Nanobody designs against Pedobacter RadC

The starting design was a 123-residue nanobody (VHH) modelled against the DNA repair protein RadC from Pedobacter, with its CDR loops spread over a helix and a strand of the target. All structures and binding effects here were computed rather than measured. Numbering is sequential along each chain and follows no antibody scheme.

Target: MVQNKLSRVAEIQVIYKPHYNTQNRPKITNASLAYKLFLAQWSMDKIEYLEEFKMMLLSRSNRVLGIVDISTDGISKTVADPKVIFGIALKAAASGIILCHNHPSGALEPGSDNIKVAEKLCWGAKILEIEIVDYLIISKNSFYSYSDEGLL

Starting design: QVQLQESGGGLVQAGGSLRLSCTASGRTSDLYAMGWFRQAPGKDREFVAAIYWRVDYTDNAGSVKGRFTISRDNAKNTVYLQMNSLKPEDTAVYYCAALRKGIVIFGGEYDYWGQGTQVTVSS

Folding the sequences together gives this model.
Amino acid sequence: MVQNKLSRVAEIQVIYKPHYNTQNRPKITNASLAYKLFLAQWSMDKIEYLEEFKMMLLSRSNRVLGIVDISTDGISKTVADPKVIFGIALKAAASGIILCHNHPSGALEPGSDNIKVAEKLCWGAKILEIEIVDYLIISKNSFYSYSDEGLL
Amino acid sequence: QVQLQESGGGLVQAGGSLRLSCTASGRTSDLYAMGWFRQAPGKDREFVAAIYWRVDYTDNAGSVKGRFTISRDNAKNTVYLQMNSLKPEDTAVYYCAALRKGIVIFGGEYDYWGQGTQVTVSS
């Protein structure tokens, strides 16, 4: 019996209805700030057990529009579907994105598969004129920034 | 299922100080951020300050930067807004608000709101 791990599609609802003219949006000026805003989204109960993939949506001025979940697949490798990532980014009218996943083990450096996925996403982002501002791998206490390490 | 209760509002002379408190009860483990908003008569509600859960980052509106400080006591599930060098234009109803983890839209509605506390700054 073959089990289809990709048979379920995430239901995503993006609603943007600002009601406050002076609502402050953080401006992303470095990877450390992006890390902190991402880390606050993680459950400390799960960060060492489950791999999660999240995306930060940015305005043209690098202000945060929102943070959304992309995948919550379990202990094995997380699938980062370009159709889901760019579909959300386009519906949100994002000019840039930051991608983030955790490694439950605490290992921060990307594996070869992580690098291949990032390269594929950069190609798609270039076509759609969406900037991938950074890609972070995080743990409870630290992060690895693709941009800081010259991988973007 | 989070309830927010503000306290500490009142009347103060210009140049004075006031500290607002907001205590959260209920299912507080799911909170991403807590913050303060204010609404002066005849004006839109505006953001004042926010503090994010388990990280050492806070965010302040430009109009209050350097005068207001937001802080947190995790043991009491309480957020404070220390307001210094108060001006008559700071007069407003101040609302505590909280945002859950998950899909977060900055610039959108927070998920939970308190009833508000009046701050009046006289000349």

Binder Y32 in CDR1 and Y52, V55 and Y57 in CDR2 lay along the target's helix, between L33 and Q41. In CDR3, K101 and G102 hydrogen-bonded to target W42 and Q41, while V104 and F106 paired backbone to backbone with the strand at target I67 and L65. Binder F47, I105 and E109 reached the target's N-terminal region. Each design was compared with the baseline, meaning the best design up to that point.

Design 1. Y32Q/E109I made predicted binding much weaker. In CDR1, Y32 had hydrogen-bonded to the backbone of target L37 and rested against A40 and Q41, while E109 in CDR3 had touched target H19. The variant had no reliable pose. Glutamine can hydrogen-bond but lacks the ring's broad surface, which may have mattered, though removing the charge at 109 could also have contributed.

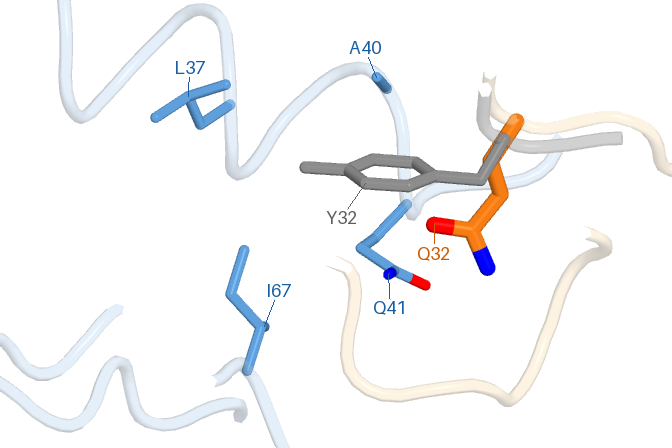
Y32Q overlaid on the baseline pose near target L37, A40, Q41 and I67, with the old side chain gray, the new one orange and target residues blue. In every panel, a dashed line is a polar contact in that particular model; the discussion ignores those that don't recur across predictions.

Design 2. Y32L/V104L was predicted to diminish binding sharply. Leucine at 32 could not supply tyrosine's hydrogen bond to the helix. V104 had paired with target I67 through its backbone, which leucine could do in principle, although valine favors strand geometry more. The model could not place the variant with confidence, and either mutation may have been responsible.

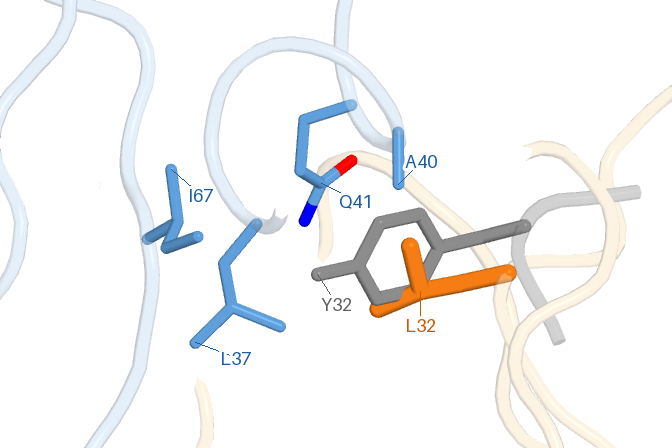
Y32L beside target L37, A40, Q41 and I67.

Design 3. F106H gave a far poorer predicted binder. This CDR3 phenylalanine had nestled among target P26, V64, L65, G66 and I67, with backbone hydrogen bonds to R25 and L65. No dependable pose emerged with histidine, whose smaller, polar ring probably suited this largely hydrophobic patch badly.

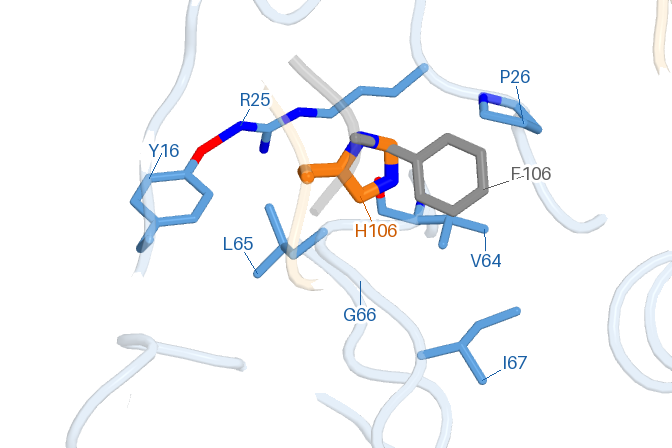
F106H among target Y16, R25, P26 and V64 through I67.

Design 4. With G108A, predicted binding was stronger, and this became the baseline. In CDR3, G108 had only grazed target K17 and Y20, and alanine made no consistent contact, so no new interaction at this position explained the gain. Alanine allows fewer backbone conformations than glycine and may have steadied the loop.

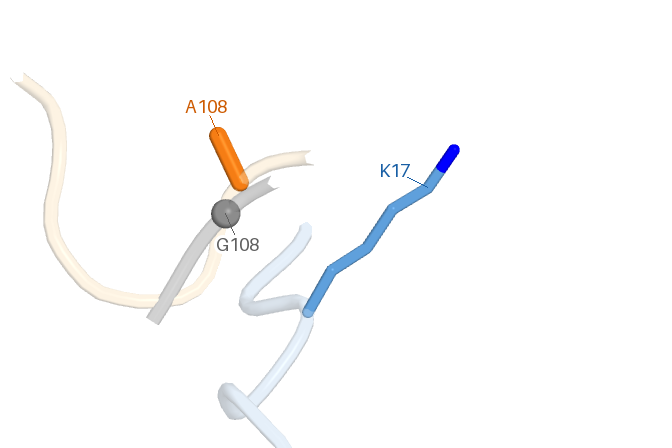
G108A near target K17.

Design 5. Y57R/G107A was predicted to weaken binding greatly, leaving the pose uncertain. Y57 in CDR2 had lain against target P26, L33 and L37, a nonpolar surface likely to be unwelcoming to arginine's charge. G107 had no lasting target contact, but its flexibility may have been needed for the turn after F106.

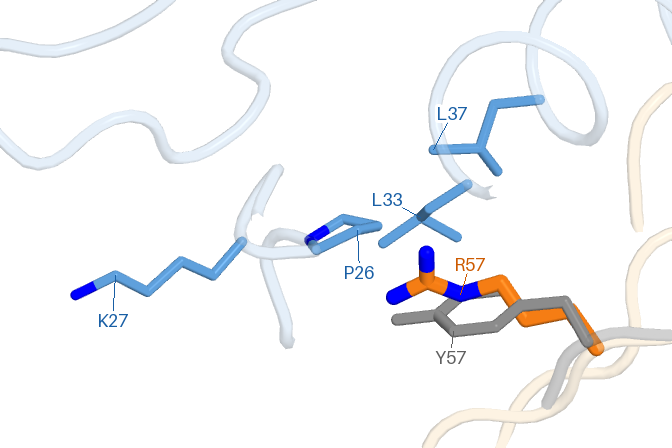
Y57R overlaid on the baseline pose, with target P26, K27, L33 and L37.

Design 6. W53I was a poorer predicted binder. At this CDR2 position, tryptophan and isoleucine alike only brushed target A40, so the contacts did not account for the loss.

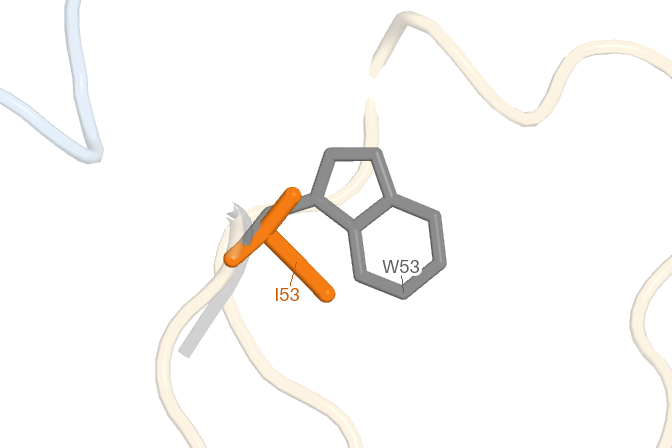
W53I, with no target residue close enough to be drawn.

Design 7. Y57G left predicted binding far weaker. Glycine removed the whole side chain that had covered target P26, L33 and L37, and no convincing pose remained. As a lone mutation, it suggested that this patch needed covering, although a floppier CDR2 could also have played a part.

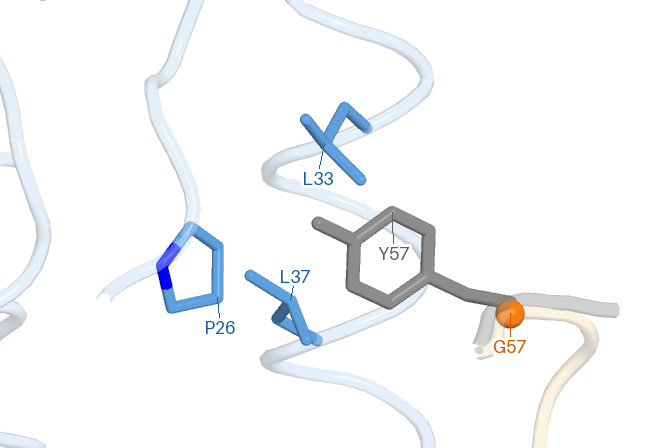
Y57G overlaid on the baseline pose, with target P26, L33 and L37.

Design 8. Y57W/Y110S was predicted to diminish binding severely, and the model settled on no clear pose. Tryptophan kept an aromatic ring for target P26, L33 and L37 but may have been too bulky there. Y110 in CDR3 had made no regular contact with the target, yet could have been supporting the loop.

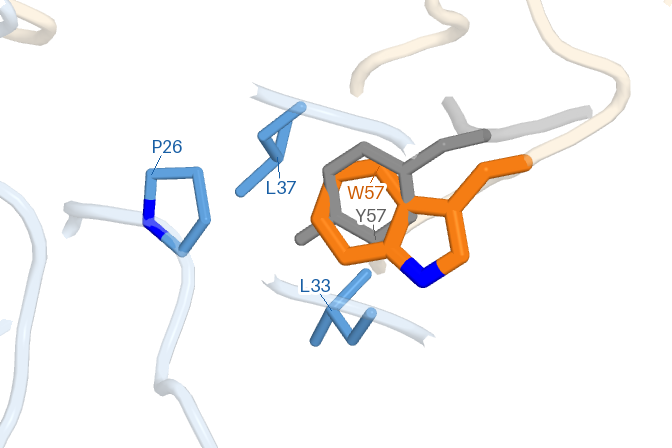
Y57W beside target P26, L33 and L37.

Design 9. R54Y/Y57V/K101F produced a much poorer predicted binder. In the baseline, R54 in CDR2 and K101 in CDR3 both hydrogen-bonded to the backbone of target W42, and R54 also leaned on M44. Phenylalanine has no side-chain donor, tyrosine holds its donor in a different place, and valine at 57 may have been too short to reach target L33 and L37. With no reliable pose, these possibilities could not be separated.

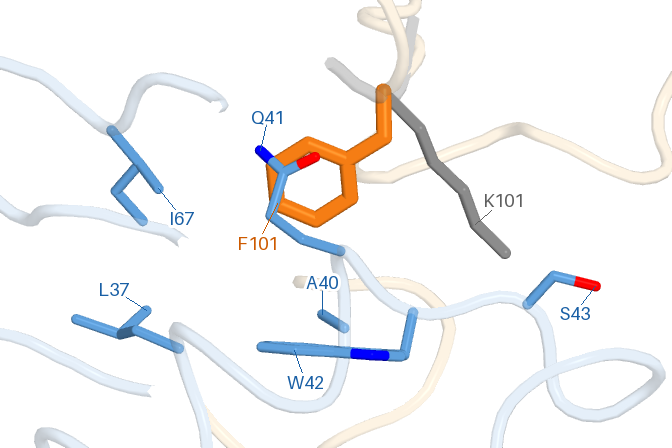
K101F overlaid on the baseline pose, with target L37, A40 through S43, and I67.

Design 10. For V55K/I103Y, predicted binding was much weaker and the placement unresolved. V55 in CDR2 had sat against target K36 and A40, so lysine may have brought like charges together. I103 in CDR3 had only skimmed target I67 and V68, but a larger ring could have crowded the strand pairing next door.

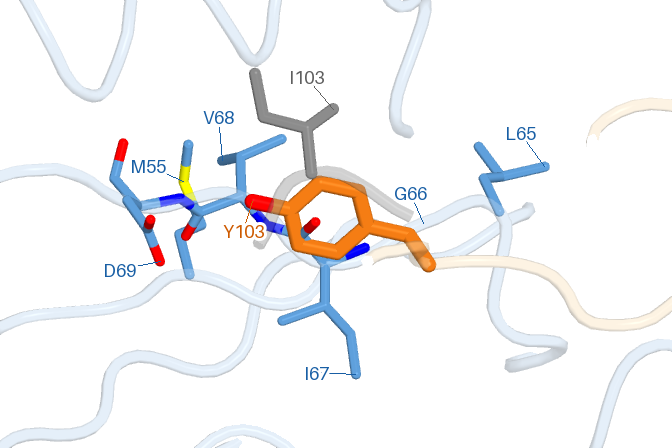
I103Y overlaid on the baseline pose, with target M55 and L65 through D69.

Design 11. I105V/F106Y was predicted to weaken binding substantially. I105 had made only glancing contact with target L65 and G66, whereas F106 was set against R25, P26 and V64 through G66. The variant lacked a trustworthy pose. An added hydroxyl at 106 may have been hard to accommodate, though the shorter side chain at 105 could not be ruled out.

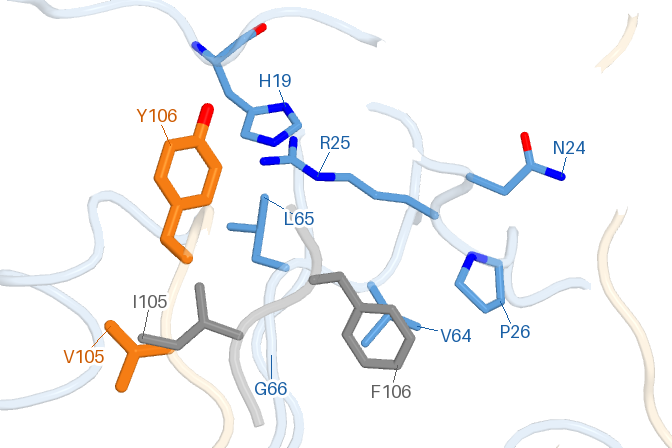
I105V/F106Y overlaid on the baseline pose, with target H19, N24 through P26, and V64 through G66.

Design 12. I103P made for a far poorer predicted binder, with no well-defined pose. Isoleucine's contact with target I67 and V68 had been marginal, so the likelier cause lay in the backbone. Proline restricts the chain and may have distorted CDR3 just before V104 paired with target I67.

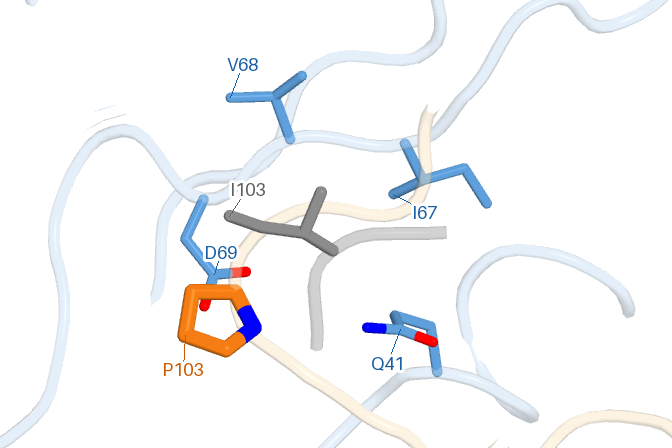
I103P near target Q41, I67, V68 and D69.

Design 13. D56S/F106L was predicted to diminish binding heavily, and the variant could not be placed reliably. D56 in CDR2 had only just reached target K36, though serine removed any charge attraction between them. Leucine kept 106 hydrophobic but may have filled the patch around target P26 and V64 less well than a flat ring.

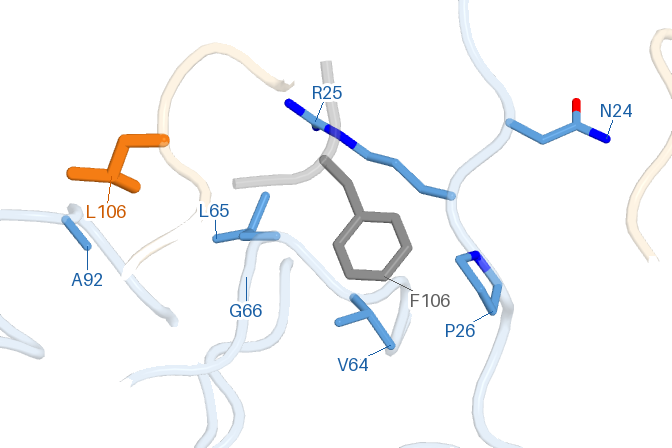
F106L overlaid on the baseline pose, with target N24 through P26, V64 through G66, and A92.

Design 14. Y32K resulted in much weaker predicted binding. Tyrosine had both bonded to the backbone of target L37 and covered A40 and Q41, while lysine yielded no confident placement. Being a single mutation, it tied the loss to position 32, where a flexible, charged chain presumably could not do both jobs.

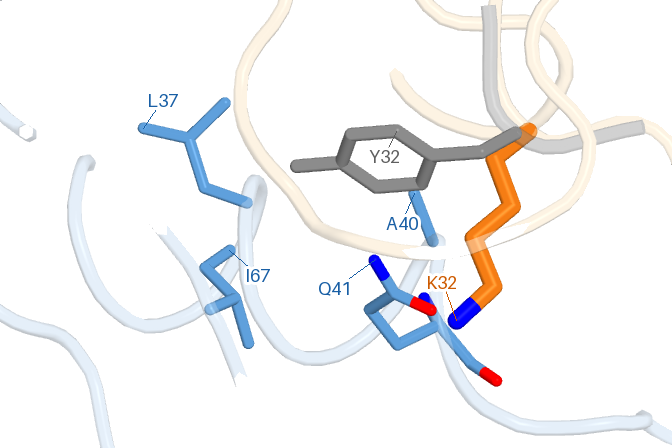
Y32K overlaid on the baseline pose, with target L37, A40, Q41 and I67.

Design 15. A33Q/M34I/R54N was predicted to boost binding and became the baseline. Binder positions 33 and 34 in CDR1 had no steady target contact before or after. N54 gave up arginine's contacts with target W42 and M44, and binder Y57 no longer touched target P26. These losses did not explain the gain, which may have come from loop shape and could not be assigned to any one mutation.

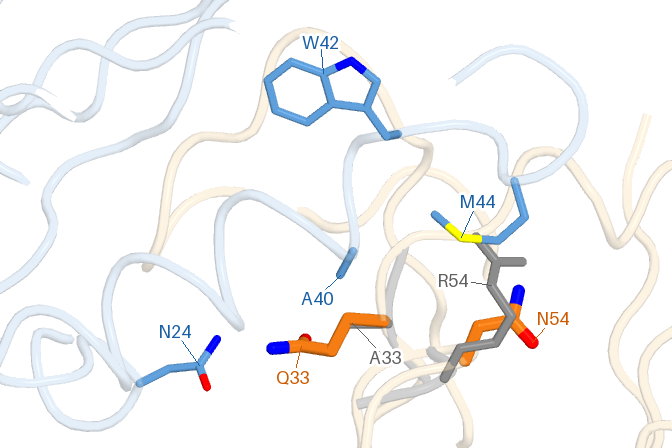
A33Q/R54N with target N24, A40, W42 and M44.

Design 16. W53S/Y57L was predicted to strengthen binding, and both mutations were kept. L57 covered target L33 and L37 as tyrosine had, and S53 lightly touched A40, where tryptophan in this baseline had no steady contact. Binder N54 now hydrogen-bonded to the backbone of target L39 and W42 and rested on A40, which binder V55 had left. Smaller side chains may have let CDR2 settle differently against the helix, but neither mutation was tested alone.

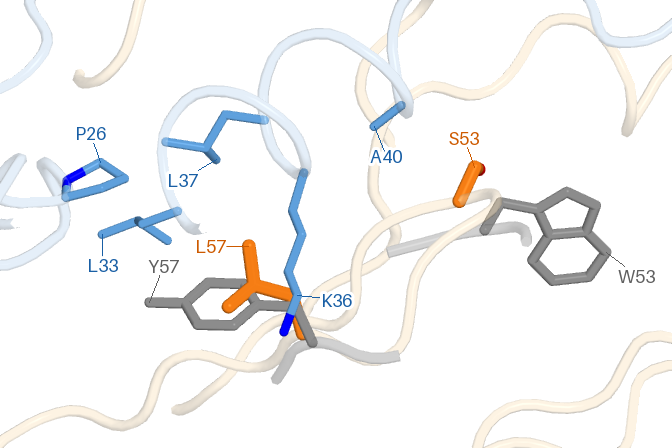
W53S/Y57L with target P26, L33, K36, L37 and A40.

The best design overall was design 16, carrying A33Q/M34I/W53S/R54N/Y57L/G108A. It was a far better predicted binder than the start, with a confidently modelled interface.

Final design: QVQLQESGGGLVQAGGSLRLSCTASGRTSDLYQIGWFRQAPGKDREFVAAIYSNVDLTDNAGSVKGRFTISRDNAKNTVYLQMNSLKPEDTAVYYCAALRKGIVIFGAEYDYWGQGTQVTVSS

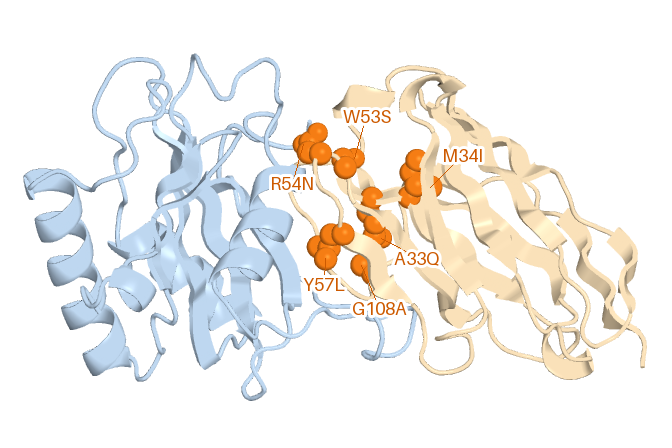
The final complex, with the target pale blue, the binder pale orange and side chains that differ from the start as orange spheres.

On the target's helix, the predictions favored tyrosine at binder position 32, combining a ring against A40 and Q41 with a hydrogen bond to the L37 backbone. Target L33 and L37 appeared to want hydrophobic cover, supplied by binder Y52 and by leucine or tyrosine at 57, with V55 alongside on target K36 and L39. The backbone at the helix end was met by hydrogen-bond donors, binder N54 and K101.

On the strand, the predictions favored keeping the backbone pairing of binder V104 and F106 with target I67 and L65, and phenylalanine itself against target P26 and V64. Alanine was preferred to glycine at 108. At the edge of the final interface, binder F37 and E109 met target Y20, and F47 met N24.

The clearest mutations to avoid, each predicted to weaken binding on its own, were Y32K, Y57G, I103P, F106H and, less severely, W53I. Other replacements at 32, 57 and 106 fared poorly only in combinations, so the evidence against them was less direct.